Binder variants against a putative pterin-4-alpha-carbinolamine dehydratase

The target is the putative pterin-4-alpha-carbinolamine dehydratase of Legionella pneumophila.

Target sequence: MTSDLSSKHCESCEGIGAALNSEQIKNLLPQLNTKWEVTEDNRIIKRAFSFKNFYETMAFVNAIAWIANIENHHPDLEVGYNYCRVHFMTHALNGLTHNDFICAAKIDKLLVD

Starting binder sequence: SQREKIKKILEEARKIIDELAEEEKEILDGDPDLKGNFIILQNQLIILEEMFKNGEDENSKFTKKIIKVLQEMLENVIEKAEAKKNQ

Co-folded model of the target and the binder:
Amino acid sequence: MTSDLSSKHCESCEGIGAALNSEQIKNLLPQLNTKWEVTEDNRIIKRAFSFKNFYETMAFVNAIAWIANIENHHPDLEVGYNYCRVHFMTHALNGLTHNDFICAAKIDKLLVD
Amino acid sequence: SQREKIKKILEEARKIIDELAEEEKEILDGDPDLKGNFIILQNQLIILEEMFKNGEDENSKFTKKIIKVLQEMLENVIEKAEAKKNQ
Repeated sequence: MTSDLSSKHCESCEGIGAALNSEQIKNLLPQLNTKWEVTEDNRIIKRAFSFKNFYETMAFVNAIAWIANIENHHPDLEVGYNYCRVHFMTHALNGLTHNDFICAAKIDKLLVD
Repeated sequence: SQREKIKKILEEARKIIDELAEEEKEILDGDPDLKGNFIILQNQLIILEEMFKNGEDENSKFTKKIIKVLQEMLENVIEKAEAKKNQ
């Protein structure tokens, strides 16, 4: 089994005790595409994606939905005709967990290959 | 040609997905999570078919990556349906 984030699987929120602290986030964020940003309150990671048209946008959104359902961990999305803004947070803990970073990494992998 | 390769991939995916919907209906209907993922797969195929019909650039990096994602979705649904048969 590989050790990179995109090869991992999300864990149930019941097994997670606390949101990540700032040091843990600093260690995880570089493992994602550089366009991912962490909000100042350390509660959300976010990235905006742009597309040629609405078909590409929805194909991407459906791929995210696939990942989210497989991992049972879902982002908040803002979708327009040629953009998708992805926000991850672990709502139960009102903050970030490894699950947010795992899912973000899987989304990064959608656009690489 | 690359366009002909994509056309064949989409046509084969359509056949397999339509067969799954009919032949594995009970398994799909009995597993809401798997059913939801199957619906996402069906929608992904529809979107890609429309992109292809509208002359979307078949050589684009995005199109190639999304075709690969469709294939991964299909393989995952088949695998999970088979696993469910063994329960």

All structures and binding outcomes here are computed predictions, not measurements.

1. Q44V+M51L+I66L is applied to the starting binder, which is the initial reference. Binder Q44 hydrogen-bonds to the backbone of target A59, M51 rests against target Y55, and I66 touches target A59. Predicted binding is far weaker, so the reference stands. Both leucines keep the old partners, but V44 loses the hydrogen bond and only grazes target N62. Valine is short and has no polar side-chain group, which makes it the likely culprit, although some polar contacts from the binder's loop also disappear.

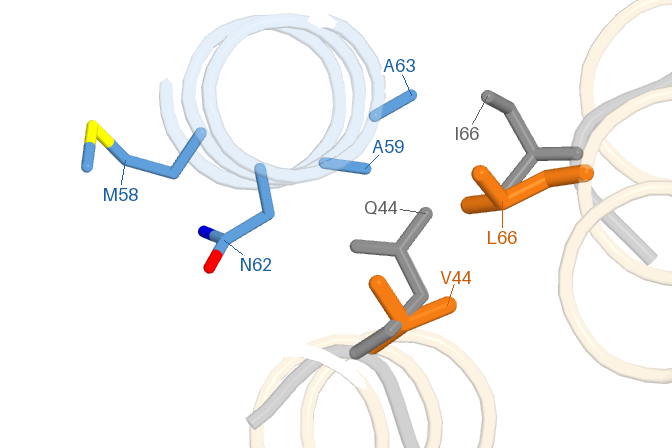
Q44V and I66L near target M58, A59, N62 and A63, with old side chains in gray, new ones in orange and target residues in blue. Throughout, dashed lines are the polar contacts of just the one model drawn; some don't hold up in repeat predictions, and the text doesn't count them.

2. A81V replaces a helix 3 alanine that has no steady contact with the target. The modelled interface is essentially unchanged, and the replacement is dropped. V81 does not engage the target either, so its extra bulk presumably has nothing to cover.

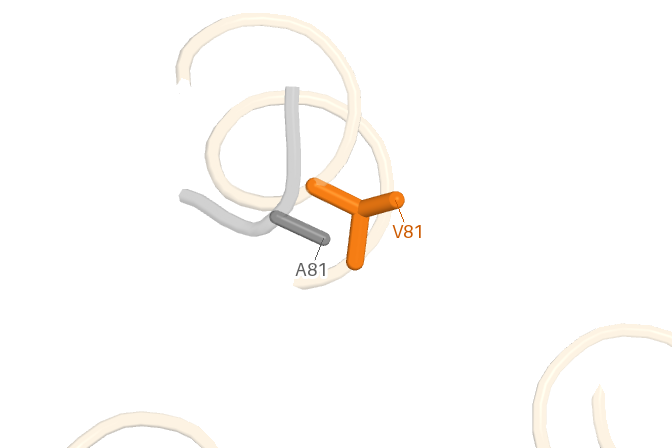
A81V, with no target residue close enough to draw.

3. In D33K+K65R, the original D33 has no lasting target contact, while K65 hydrogen-bonds to the backbone of target L111 and lies against target L111 and V112. The modelled interaction gets stronger, and this variant becomes the reference. K33 hydrogen-bonds to the backbone of target I70, and R65 to that of target K109 and L110, while touching target L110 and L111. Long, positive side chains plausibly suit the exposed carbonyls near these helix ends, though neither replacement is tested alone.

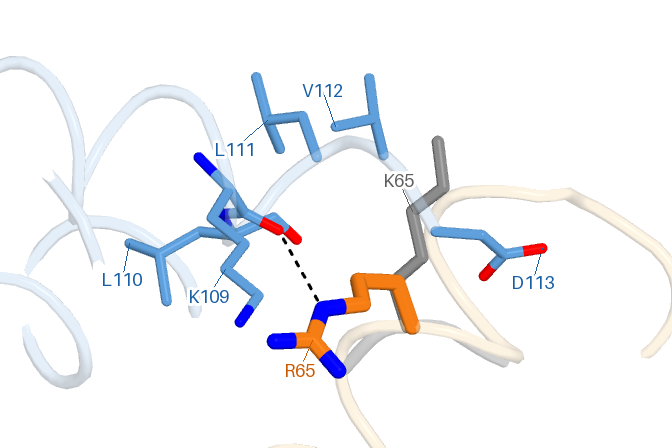
K65R beside target K109, L110, L111, V112 and D113.

4. I40F+F62R+V77I alters three hydrophobic residues. Binder I40 covers target A65, W66 and N69, with its backbone hydrogen-bonded to target N62. F62 sits among target F51, E56, A59, F60 and L111, and V77 meets target W66. The modelled interface deteriorates sharply, and the variant is set aside. F40 keeps the same partners, I77 loses steady contact, and R62 touches only target E56, forming a salt bridge. That charge pair probably cannot make up for uncovering a largely hydrophobic patch, though the other replacements may contribute.

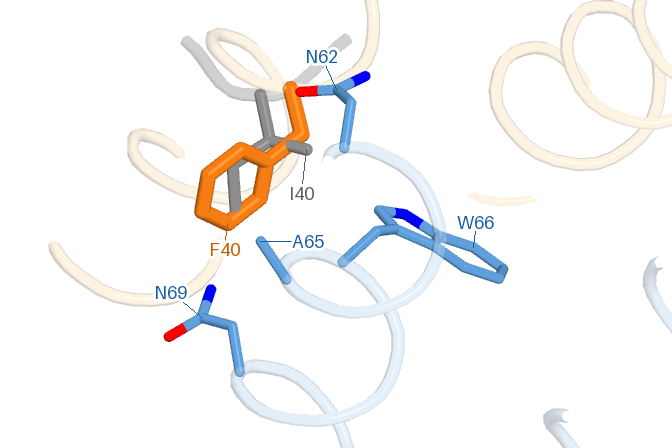
I40F with target N62, A65, W66 and N69.

5. I40A+E50M+F62W revisits I40, beside target W66, and F62, in the patch around target F51, and also replaces E50, which leans on target Y55. Predicted binding is much weaker, leaving the reference in place. A40 retains only its backbone hydrogen bond, and M50 still meets target Y55. W62 keeps the phenylalanine's partners except target A59 and hydrogen-bonds to the backbone of target E56. Lost packing at position 40 is a plausible cause, but the larger ring at 62 may also fit poorly.

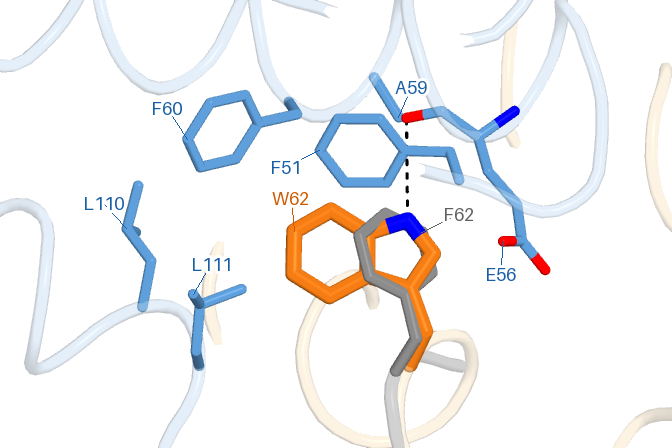
F62W among target F51, E56, A59, F60, L110 and L111.

6. K33D+I40L+I47V changes the lysine bonded to the backbone of target I70, the isoleucine over target A65, W66 and N69, and the isoleucine against target M58, A59 and N62. The modelled interaction gets weaker, so none is kept. D33 has no steady contact. L40 touches target N62, A65 and W66 but loses target N69 and its backbone hydrogen bond, while V47 now touches target Y55 and A59. Helix 2 seems to sit less well, though the cost cannot be assigned to one replacement.

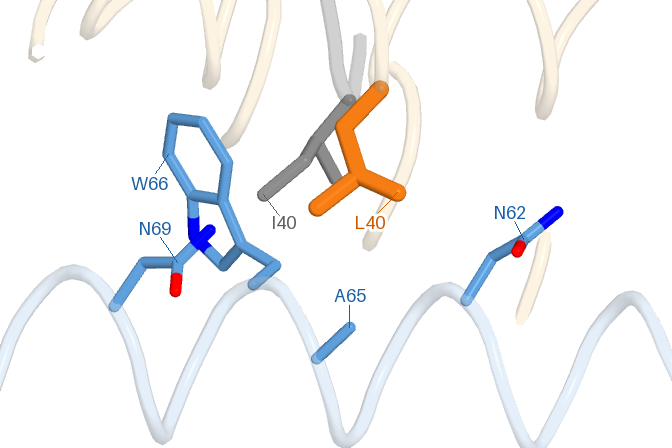
I40L next to target N62, A65, W66 and N69.

7. N37L replaces a helix 2 asparagine that touches only target W66. The modelled interface improves, making this the new reference. L37 keeps that contact and extends to target N69 and I70. As the only replacement, it earns the credit, probably because a nonpolar side chain covers the tryptophan and isoleucine better than an amide does.

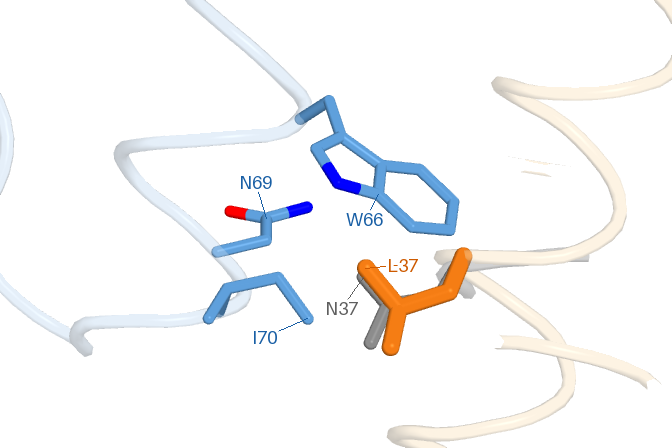
N37L with target W66, N69 and I70.

8. A13T+M51W+N76T involves A13 in helix 1, which has no steady target contact, M51 against target Y55, and N76 against target W66. Predicted binding is about the same, and the reference is retained. T13 stays out of the interface, and W51 and T76 keep the old partners. The large ring at 51 finds no additional partner, which may be why its size brings no evident gain.

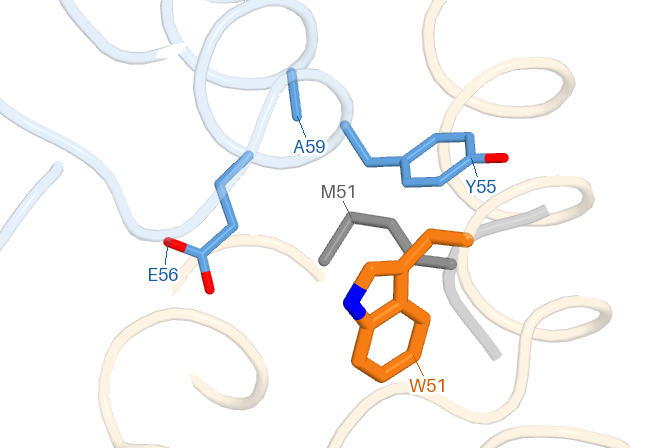
M51W near target Y55, E56 and A59.

9. K61Y replaces a helix 3 lysine with no persistent target contact. The modelled interaction holds level, and the tyrosine is not carried forward. Y61 does touch target V112 and hydrogen-bond to the backbone of target D113, while binder K33 loses its bond to target I70. These changes may cancel, or contacts with the target's presumably mobile tail may be worth little.

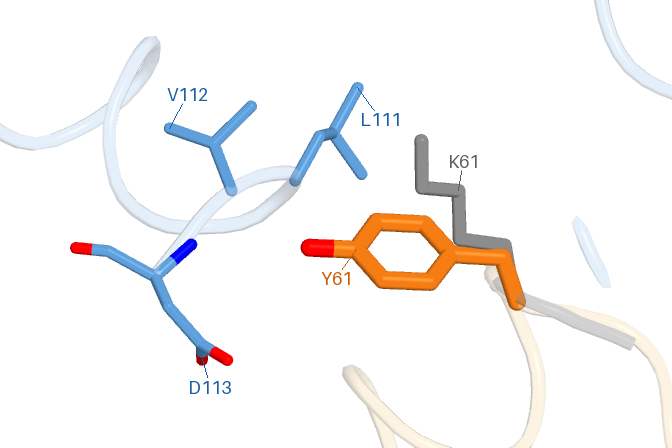
K61Y beside target L111, V112 and D113.

10. E50A+E56M+N76T changes E50, against target Y55, and N76, against target W66, along with the binder's loop residue E56. That glutamate forms a salt bridge with target K52 and a hydrogen bond with target N53, but lies close to the target's own E56. Predicted binding is slightly stronger, and all three replacements enter the reference. A50 and T76 keep the old partners, M56 makes no steady contact, and binder D57 takes over the salt bridge. Relieving repulsion while preserving the charge pair could explain the small gain, though no variant isolates this.

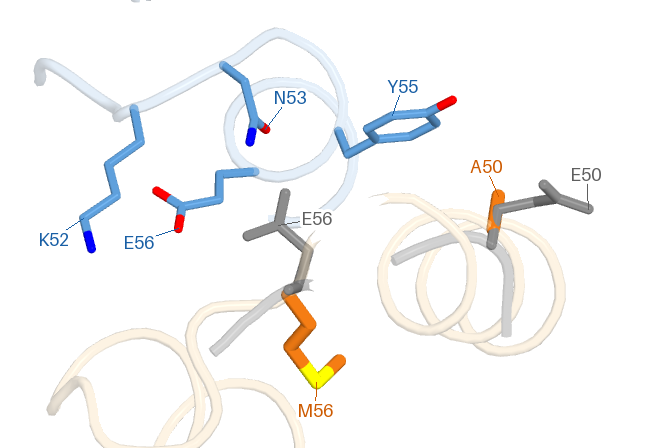
E56M and E50A near target K52, N53, Y55 and E56.

11. I40V trims one carbon from the side chain covering target A65, W66 and N69. The modelled interface is no better or worse, so I40 stays. V40 keeps the backbone hydrogen bond to target N62 and the contact with target W66, but no longer reaches target A65 or N69. What remains appears sufficient, although F40 kept those same contacts in a variant that fared far worse.

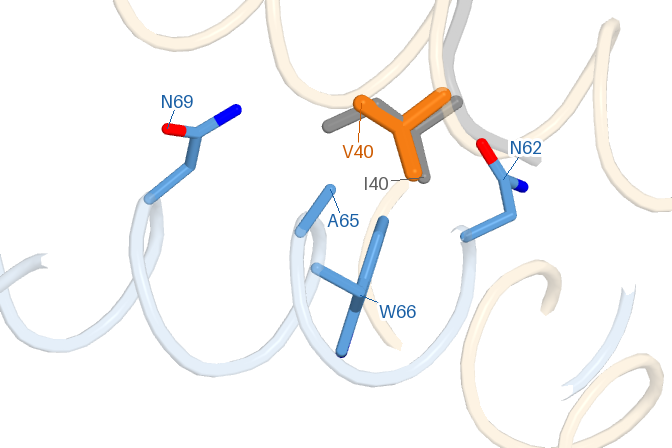
I40V alongside target N62, A65, W66 and N69.

12. L37V shortens the leucine that, in the current reference, lies against target W66 and I70. Predicted binding hardly moves, and L37 is retained. V37 reaches both residues as well as target N69, suggesting that this site accepts more than one size of aliphatic side chain.

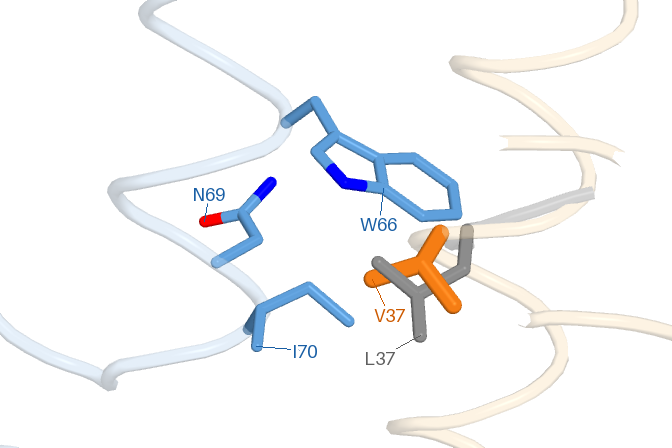
L37V beside target W66, N69 and I70.

13. In L20I+K33N+I46T, the original L20 and I46 have no steady target contact, and K33 now only brushes target N69 and I70. The modelled interaction is about as strong as before, and the reference does not change. None of the new residues engages the target. The lysine therefore looks dispensable in this setting, which hints, without proving it, that K65R mattered more in variant 3.

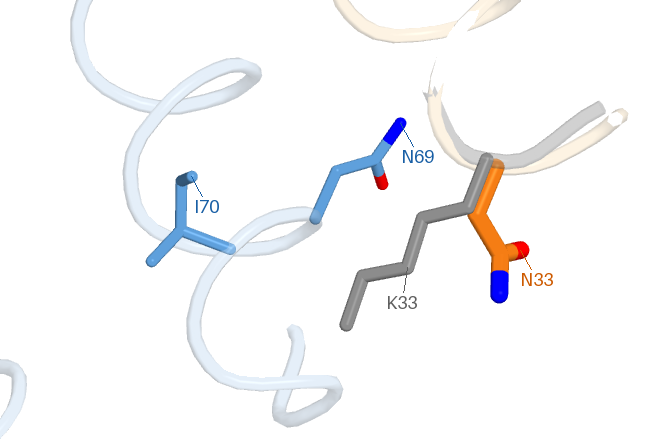
K33N near target N69 and I70.

14. A50G removes the methyl group resting on target Y55. There is no appreciable change in predicted binding, and the reference keeps alanine. G50 makes only glancing contact with the tyrosine, which binder M51 and N54 also cover, so the methyl probably adds little.

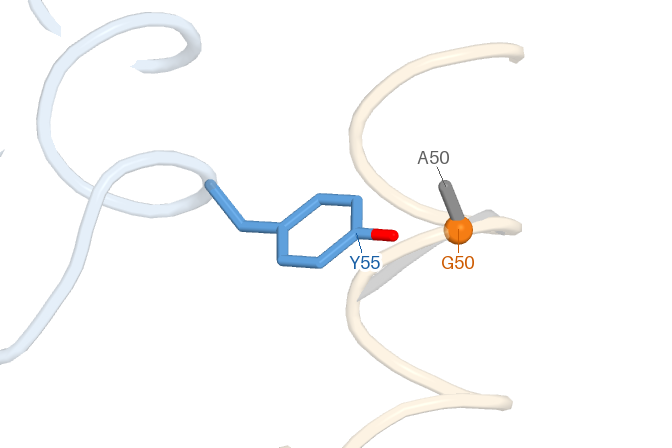
A50G next to target Y55.

15. A13G+L37E+Q44N replaces A13, which has no steady target contact, L37, against target W66 and I70, and Q44, which here hydrogen-bonds to target N62 and the backbone of target A59. The modelled interface deteriorates greatly, and the variant is discarded. G13 remains out of contact, E37 puts a charge against the same hydrophobic pair, and N44 loses both hydrogen bonds, scarcely reaching target N62. Either interface change could be costly, and glycine may also destabilize helix 1.

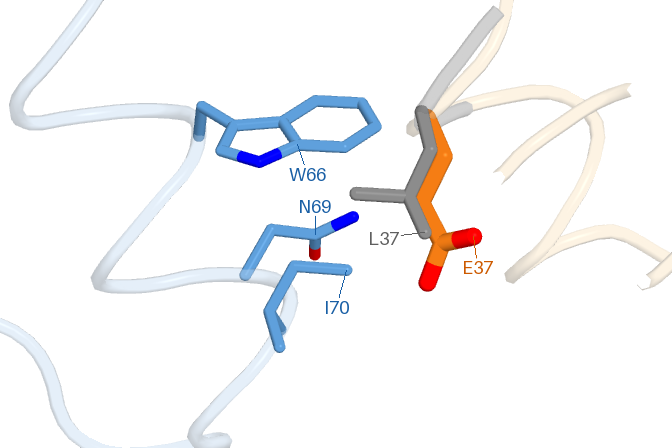
L37E with target W66, N69 and I70.

The best design overall is variant 10, which carries D33K+N37L+E50A+E56M+K65R+N76T. Its predicted binding is far stronger than that of the starting binder, and its interface is modelled with confidence.

Final binder sequence: SQREKIKKILEEARKIIDELAEEEKEILDGDPKLKGLFIILQNQLIILEAMFKNGMDENSKFTKRIIKVLQEMLETVIEKAEAKKNQ

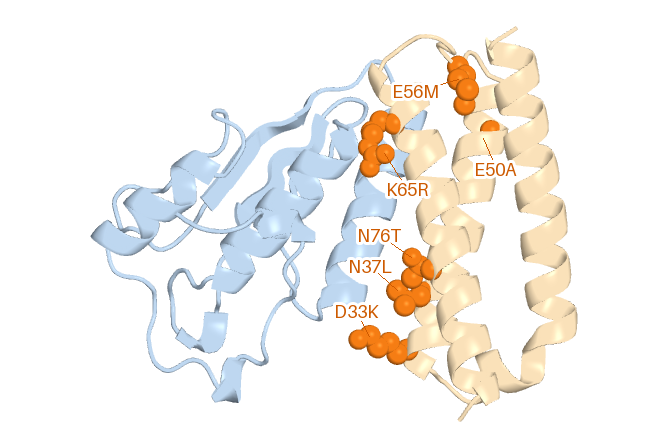
The final complex, with the target in pale blue, the binder in pale orange and side chains that differ from the start as orange spheres.

The predictions favor a binder whose helices 2 and 3 cover the target's hydrophobic surface from F51 and Y55 to W66 and I70. Around target W66, they favor leucine or valine at binder position 37 and isoleucine or valine at 40, with binder M73, T76 and V77 adding contacts. Binder I47 covers target M58 and A59, and binder F62 fills the patch formed by target F51, F60 and L111. The favored polar residues are a glutamine at 44, long enough to reach the backbone of target A59, and an arginine at 65 that bonds to the backbone near the target's C-terminus. In the binder's loop, an acid appears best placed where it pairs with target K52 without crowding target E56.

The predictions argue against asparagine or glutamate at binder position 37, alanine at 40, shorter side chains at 44, and arginine or tryptophan at 62. Leucine or phenylalanine at 40 and valine at 47 also appear only in variants predicted to bind more weakly. Except for asparagine at 37, all these cautions rest on combined replacements. The changes tried at binder positions 20, 46, 61 and 81 make little predicted difference.